Nanobody variants against an EthD domain-containing protein

The site on this EthD domain-containing protein posed a mixed chemical problem. Its helices placed charged and polar side chains beside hydrophobic ones, and an adjoining strand was largely nonpolar, so a binder had to cover greasy surface while giving partners to any polar groups it buried. All structures and binding effects described here were computed from modelled interfaces, and none was measured.

Target sequence: MTVNATVLYPTEADATFDLDYYLKTHMPLVSKNWSKYGLKSWQVIQYQTAPDGSKPYNIGALLTWESADGLKNALAGEEAATVFGDVPNFSNKSPIFIAGDIVGTS

Starting nanobody (VHH) sequence: QVQLVESGGGMVQPGGSLRLSCAASGFNFSKYLMSWVRRAPGKGPEWVSDIYYPVNLIWYADSVKGRFTISRDNAKNTLYLQMNSLKPEDTALYYCARYRYKRGEKYLHWGQGTQVTVSS

Backbone model:
């Protein structure tokens, strides 16, 4: 059963985010370290302001995994320190990380 | 030395509640995925719940969803399991475990366990 992990970086007045580094360096690092655990693909989203004027998150990443066990093992593996340790190179804010089963697709 | 010491078990009637604690020492508690596992009489280990602090990711076994809540206090190096709406089927020795994955293998370090007995 495939799962999604969603990583969200907040919109805040003092938040900084280096999108070029994220796309060219961080996400390839993620793939290199976590493909062996079943990370299949990722998508990076630059969010727009919602119709009500709010924008709680600026950048998101959607990671598709082969299984929940693969994601669990990746987080429990030695490589997690490298992946999360890279965050200060592109963001001064900690991400929010959520996950769930993919229960429908088109 | 890695040490995990569970406490808070006891006897309770069906529908009751208990809060389990696990005191951790000898490792950097905040960096590890932590688990609760239980062993019912005559049965093998059954996974109950996981928590991974850096991103606050939590999983529950279906049998406990909506009734149990895992949490952690990294400042106190303590893992918790709040158990509500307890059933006789929840009777087990409950273990706190540190989960690692290294060189393609899974490693679990277990505490001594704390007994939970649910009976009328």
């Amino acid at each position: 059963m495939t799962v999604n992990a969603t990583v969200l970086y907040p919109t805040e007045a003092d938040a900084t985010f280096d999108l070029d580094y994220y796309l060219k360096t961080h996400m390839p690092l993620v793939s290199k370290n976590w493909s062996k655990y079943g990370l299949k693909s990722w998508q990076v989203i630059q969010y727009q302001t919602a119709p009500d004027g709010s924008k709680p998150y600026n950048i998101g990443a959607l990671l598709t995994w082969e299984s929940a066990d693969g994601l669990k093992n990746a987080l429990a593996g030695e490589e997690a320190a490298t992946v999360f340790g890279d965050v200060p190179n592109f963001s001064n804010k900690s991400p929010i990380f959520i996950a769930g089963d993919i229960v429908g697709t088109s | 030395q890695v040490q995990l010491v569970e406490s808070g078990g006891g006897m309770v009637q069906p529908g009751g509640s208990l809060r389990l604690s696990c005191a951790a020492s000898g490792f950097n508690f905040s960096k590890y995925l932590m688990s609760w596992v239980r062993r019912a009489p005559g049965k093998g280990p059954e996974w109950v719940s996981d928590i991974y602090y850096p991103v606050n990711l939590i999983w529950y076994a279906d049998s406990v969803k909506g009734r149990f809540t895992i949490s952690r206090d990294n400042a106190k190096n303590t893992l918790y399991l709040q158990m509500n709406s307890l059933k006789p089927e929840d009777t087990a020795l409950y273990y706190c475990a540190r989960y690692r994955y290294k060189r393609g293998e899974k490693y679990l370090h277990w505490g001594q366990g704390t007994q939970v007995t649910v009976s009328s």

Residues were numbered sequentially along each chain, without an antibody numbering scheme, and all mutations were in the binder. In the starting design, CDR2 reached target Lys72, Leu75, Phe84 and the strand around Phe97, while CDR3 lay against target Tyr37 and the helical stretch from Lys72 to Glu78.

Round 1 tested Y99W, and in this variant the binder's predicted hold on the target was weaker than at the start. Tyr99 in CDR3 had rested against target Lys72 and Ala76 and hydrogen-bonded to Asn73. Tryptophan could not be placed reliably, but its larger ring and lack of a hydroxyl probably suited this spot poorly.

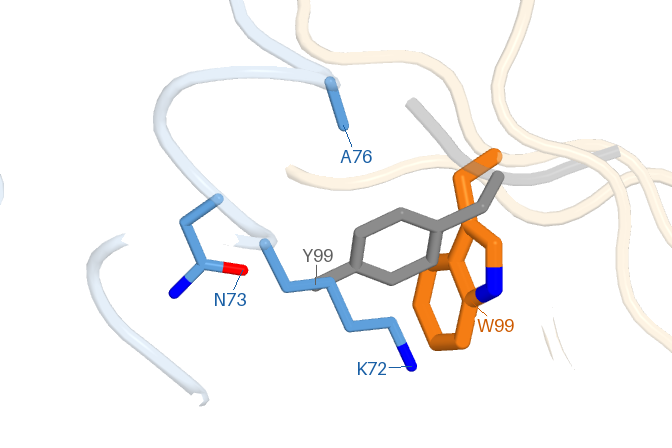
Y99W laid onto the earlier pose, with the old side chain gray, the new one orange, and target Lys72, Asn73 and Ala76 blue. Only one of the repeated predictions is pictured each time, with dashes for its possible hydrogen bonds; the discussion ignores those that don't recur across predictions.

Round 2 tested Y99D, which was predicted to bind worse than the starting design. Its pose was uncertain. Although aspartate could in principle pair with target Lys72, it may have been too short to replace the tyrosine's packing and its bond to Asn73.

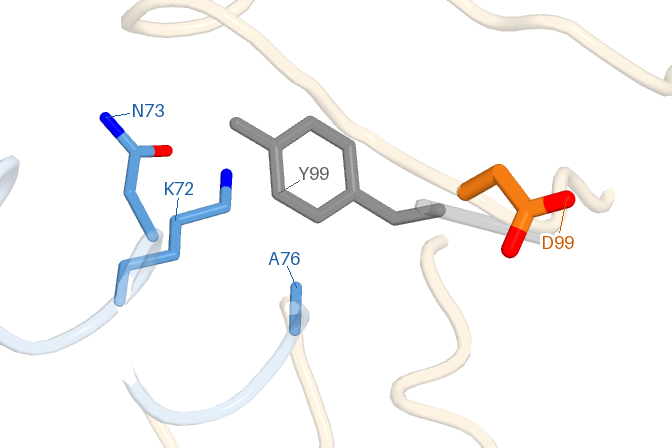
Y99D laid onto the earlier pose beside target Lys72, Asn73 and Ala76.

After Y52L/Y101N/K102R in round 3, the computed affinity was lower. Binder Tyr52 had contacted target Leu75 and Phe84, binder Tyr101 had met Tyr37, Asn73 and Ala76, and binder Lys102 had leaned on Glu78. No dependable arrangement emerged. Losing both aromatic rings was a plausible cost, though the mutations' effects could not be separated.

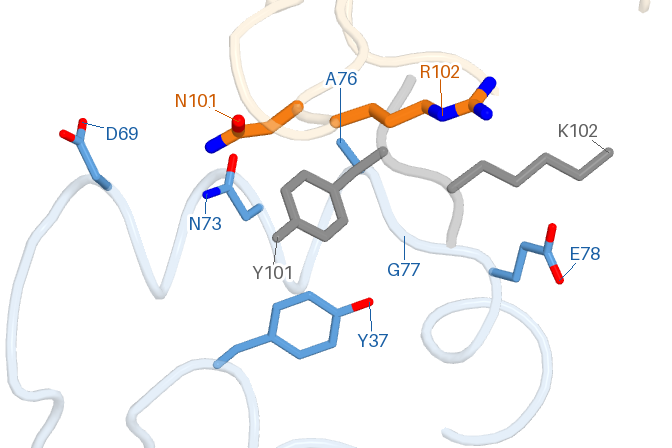
Y101N and K102R laid onto the earlier pose near target Tyr37, Asp69, Asn73, Ala76 and Glu78.

In the Y99H variant of round 4, the modelled hold on the target was weaker. Histidine offered a smaller polar ring, but its placement was unresolved. With the tryptophan and aspartate results, this suggested that tyrosine's particular length and shape let it lie along target Lys72 and Ala76 while reaching Asn73.

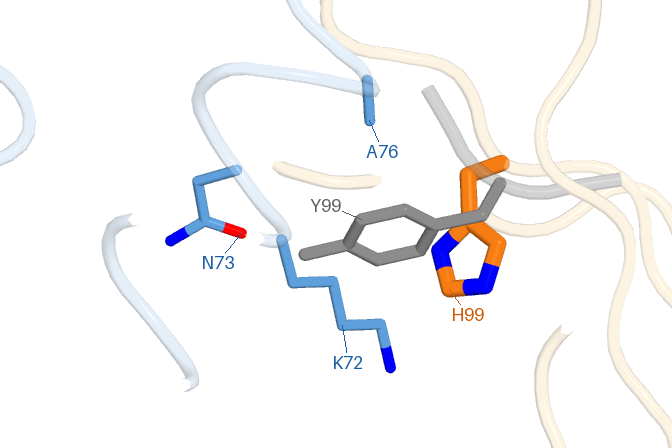
Y99H overlaid on the earlier pose with target Lys72, Asn73 and Ala76.

Round 5 introduced Y52W, which according to the prediction bound worse than the starting design. Besides its nonpolar contacts with target Leu75 and Phe84, Tyr52 in CDR2 had hydrogen-bonded to the Leu75 backbone. The new geometry was uncertain, but a bulkier indole, with its donor in a different place, might not have served both roles.

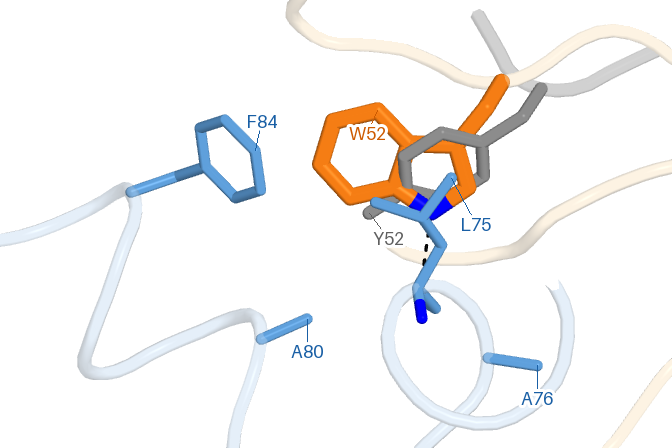
Y52W beside target Leu75, Ala76, Ala80 and Phe84.

After V55Y/L57F/Y101L in round 6, the predicted affinity fell. In CDR2, Val55 had touched target Phe84 and Phe97, and Leu57 had lain along the strand from Phe97 to Ala99. Both side chains grew, while binder position 101 lost the ring facing target Tyr37. The contacts could not be resolved, and no single mutation could be blamed.

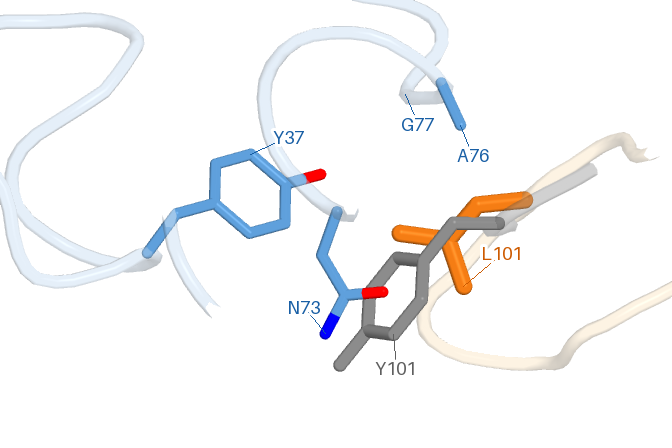
Y101L beside target Tyr37, Asn73, Ala76 and Gly77.

In round 7, the L33D variant had a weaker computed hold on the target. Leu33 in CDR1 had only grazed target Lys72, and the model established no definite position for aspartate. Binder Asp50 already formed a salt bridge with that lysine, so another carboxylate may have brought repulsion or a cost for shedding water.

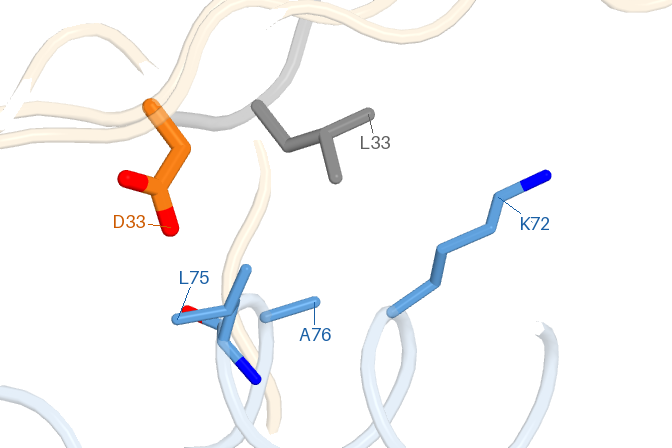
L33D near target Lys72, Leu75 and Ala76.

Round 8 combined L33M/Y99D/R100V, and the variant was predicted to bind worse than the starting design. Binder Leu33 and Arg100 had made only marginal contact, with target Lys72 and Ala76 respectively. The new pose was unreliable. Y99D had been unfavorable alone and could have accounted for the result, leaving the other mutations unjudged.

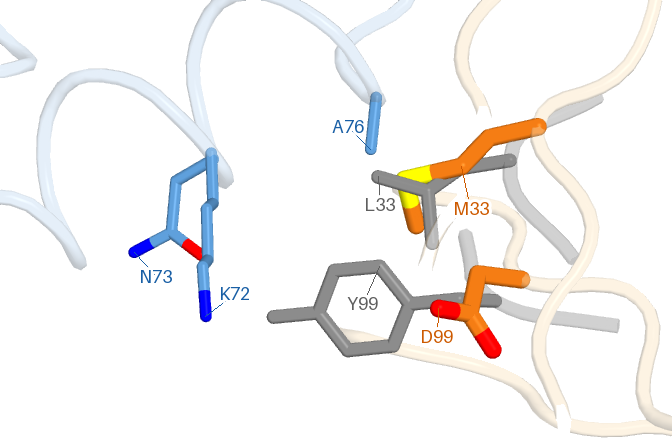
Y99D and L33M with target Lys72, Asn73 and Ala76.

After K106R in round 9, the expected affinity was about the same. Lys106 in CDR3 had brushed target Asn73, whereas arginine formed a salt bridge with target Asp69. The pair brought no evident benefit, perhaps because water competed for both charges. The starting sequence remained the best design so far.

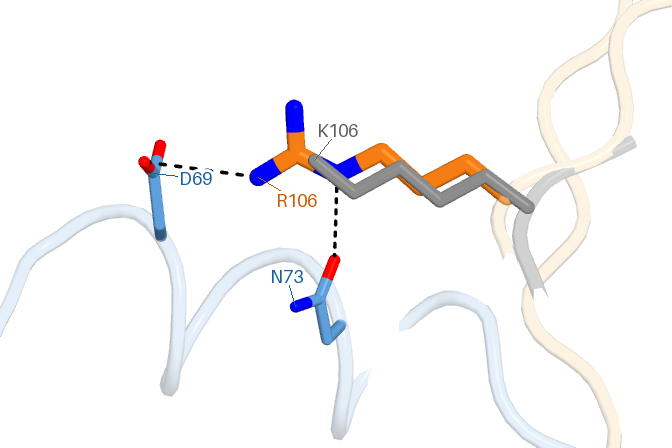
K106R with target Asp69 and Asn73.

In the Y101K variant of round 10, the binder's predicted grip was weaker. Tyr101 had sat against target Tyr37, Asn73 and Ala76, with a hydrogen bond between its backbone and that of Ala76. Lysine, which was not placed with confidence, probably could not reproduce the broad face of the ring with a flexible, charged chain.

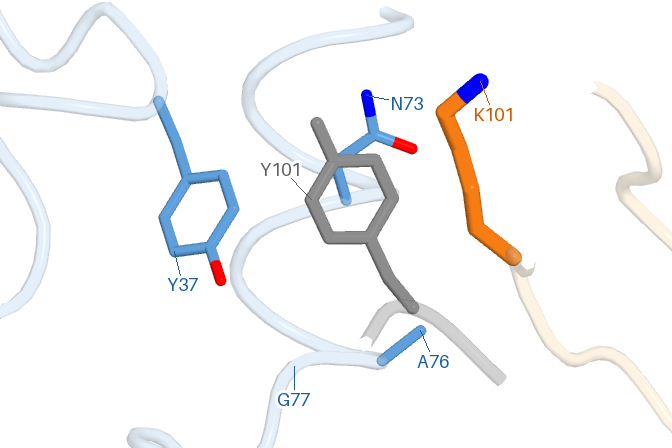
Y101K near target Tyr37, Asn73, Ala76 and Gly77.

Round 11 tested Y101S, which also bound worse than the starting design in the prediction. Its contacts were undetermined. Serine retained a hydroxyl and could in principle have kept the backbone bond to target Ala76, so the result pointed to the ring's packing as the important contribution.

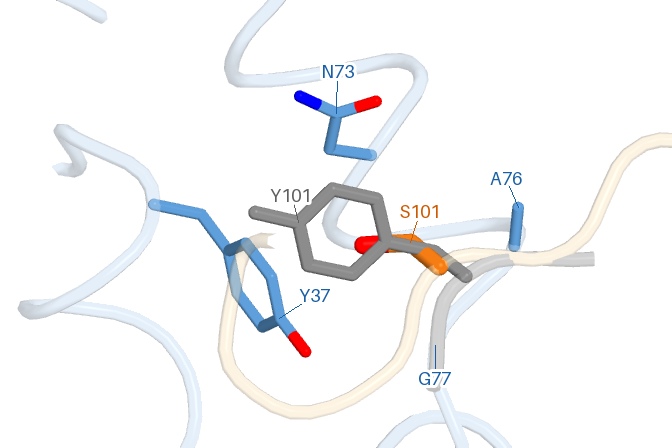
Y101S beside target Tyr37, Asn73, Ala76 and Gly77.

After Y99M/Y101Q/K102S in round 12, the modelled affinity was lower. The mutations removed both CDR3 rings that had lain against target Asn73 and Ala76 or bonded to them, and shortened the side chain that had reached target Glu78. No trustworthy pose resulted. The outcome agreed with the single tyrosine replacements without isolating any of these mutations.

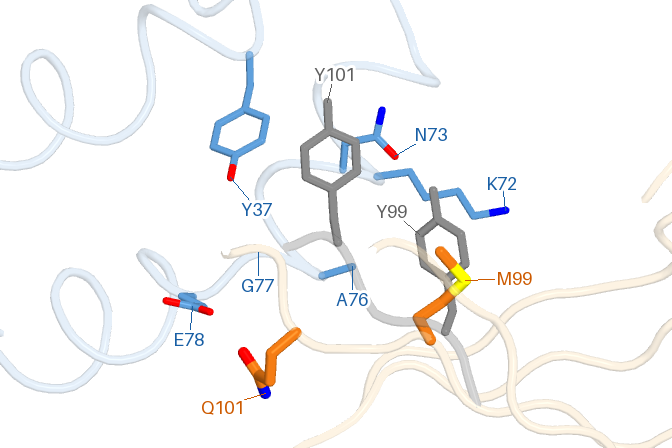
Y101Q and Y99M laid onto the earlier pose near target Tyr37, Lys72, Asn73 and Ala76.

In round 13, the D50E variant held the target less firmly in the prediction. Asp50 in CDR2 had nestled against target Lys72 and formed a salt bridge with it. Glutamate preserved the charge but added a methylene group. Although its position was uncertain, the result suggested that this pairing depended on distance as well as charge.

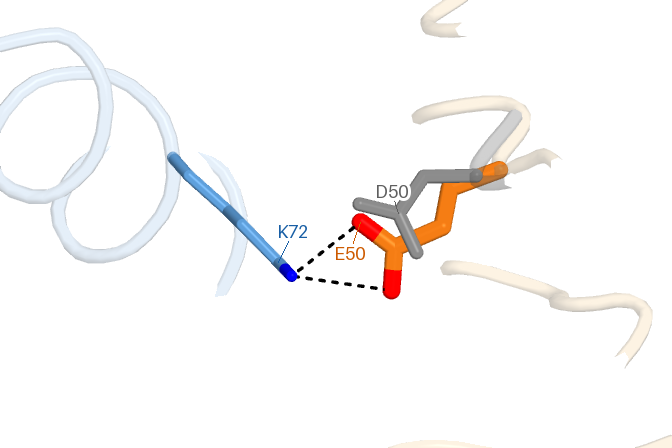
D50E beside target Lys72.

Round 14 introduced K106P, which was predicted to bind better than the starting design. Lysine's slight contact with target Asn73 gave way to a proline with no persistent target contact, and binder Trp59 lost its packing against target Lys72. The contacts therefore did not explain the gain, although proline might have stiffened CDR3 in a useful conformation. This variant became the best design so far.

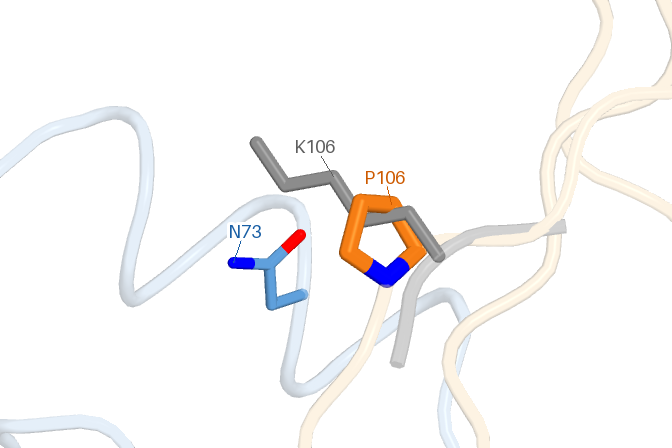
K106P near target Asn73.

After D50T/L57K/Y101R was added to the K106P design in round 15, the computed affinity was far lower. The mutations removed the charge paired with target Lys72, replaced the leucine against target Phe97 with a cation, and took away the ring beside target Tyr37. The pose was unresolved, but disturbing these separate patches together plausibly explained the large loss. The combination was not kept.

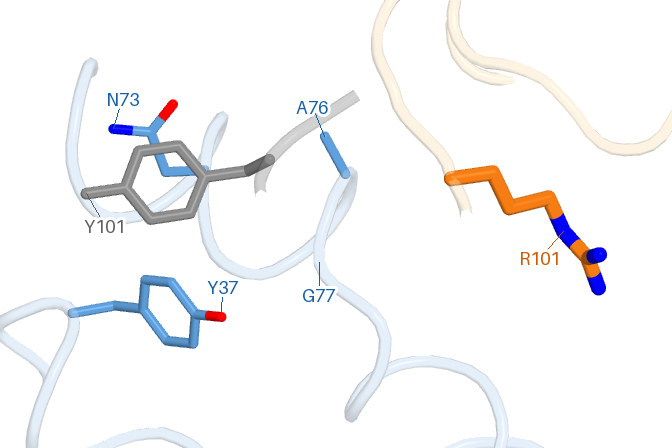
Y101R overlaid on the earlier pose with target Tyr37, Asn73, Ala76 and Gly77.

In the L33M/V55W/R103N variant of round 16, the predicted hold was stronger than that of the K106P design. Binder Trp55 kept valine's contacts with target Phe84 and Phe97, extended to Ile96, and hydrogen-bonded to the Pro95 backbone. Binder Met33 touched target Ala76 as well as Lys72, which leucine had contacted in the K106P design, while position 103 made no lasting contact before or after. Packing against target Lys72 was regained by binder Trp59 and lost by binder Tyr99. The indole, a wide nonpolar surface carrying a hydrogen-bond donor, seemed well suited to the strand, but its share of the gain was not isolated. All three mutations were carried forward with K106P.

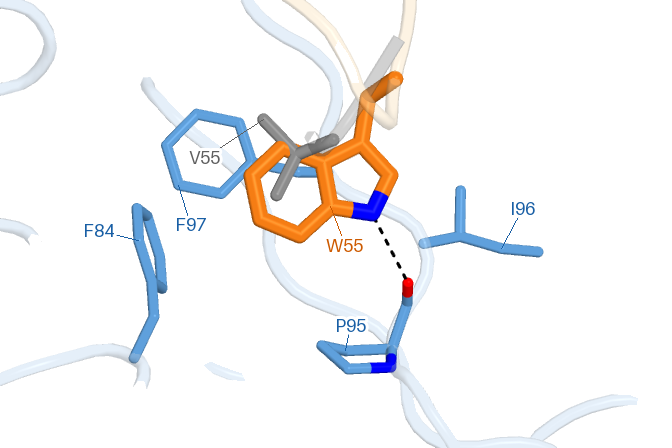
V55W with target Phe84, Pro95, Ile96 and Phe97.

Round 17 added L108D, and according to the prediction this variant bound far better than the best design so far. Neither leucine nor aspartate at this CDR3 position made sustained contact with the target. Elsewhere, binder Met33 exchanged its contact with target Ala76 for one with Leu75, and binder Tyr99 again lay against target Lys72. These modest shifts did not account for so large a gain, and an indirect effect on loop shape or overall charge remained conjecture. The mutation was retained.

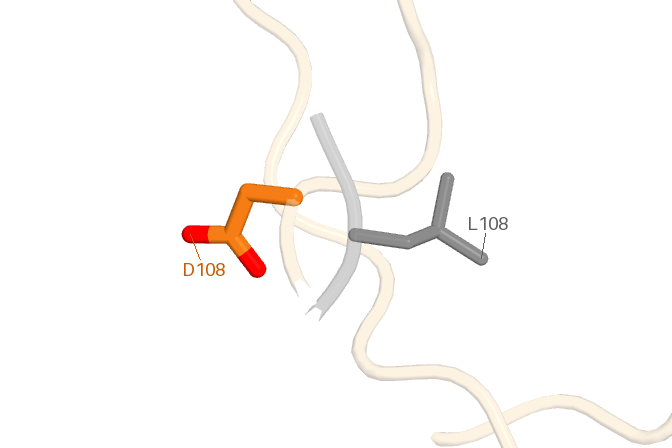
L108D, with no target residue close enough to be drawn.

The best design overall was L33M/V55W/R103N/K106P/L108D. It was predicted to bind far better than the starting design, and its interface was modelled with confidence.

Final nanobody sequence: QVQLVESGGGMVQPGGSLRLSCAASGFNFSKYMMSWVRRAPGKGPEWVSDIYYPWNLIWYADSVKGRFTISRDNAKNTLYLQMNSLKPEDTALYYCARYRYKNGEPYDHWGQGTQVTVSS

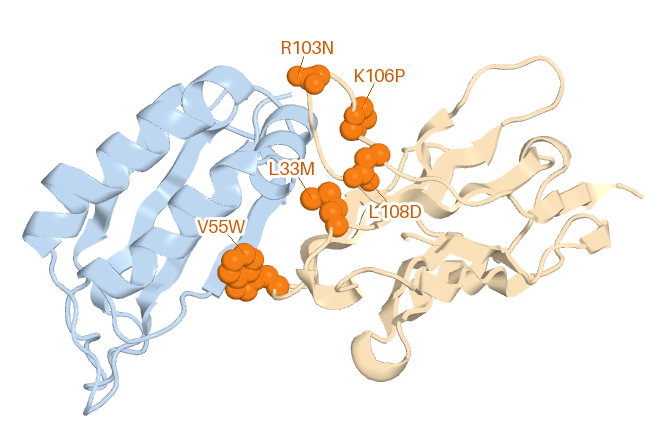
The final complex, with the target pale blue, the binder pale orange and side chains that differ from the start as orange spheres.

Taken together, the predictions favored a binder that surrounded target Lys72 and met the neighboring helical surface with tyrosines. Binder Asp50 supplied a short acidic partner for the lysine, with Met33, Trp59 and Tyr99 packed around it. Binder Tyr99 also hydrogen-bonded to target Asn73, Tyr52 covered target Leu75, and Tyr101 lay against target Tyr37 and Asn73 while bonding backbone to backbone with Ala76. Toward the strand, the preferred design used hydrophobic side chains: binder Trp55 against target Phe84, Ile96 and Phe97, with a hydrogen bond to the Pro95 backbone, and binder Leu57 against target Phe97 and Ile98.

Away from direct contact, the predictions favored proline at binder position 106 and aspartate at 108, whereas an extra salt bridge to target Asp69 made little difference. They argued against lengthening the binder's Asp50, placing aspartate at position 33, or replacing Tyr52, Tyr99 or Tyr101. At positions 52 and 99, even the other aromatic side chains tested lowered the predicted affinity.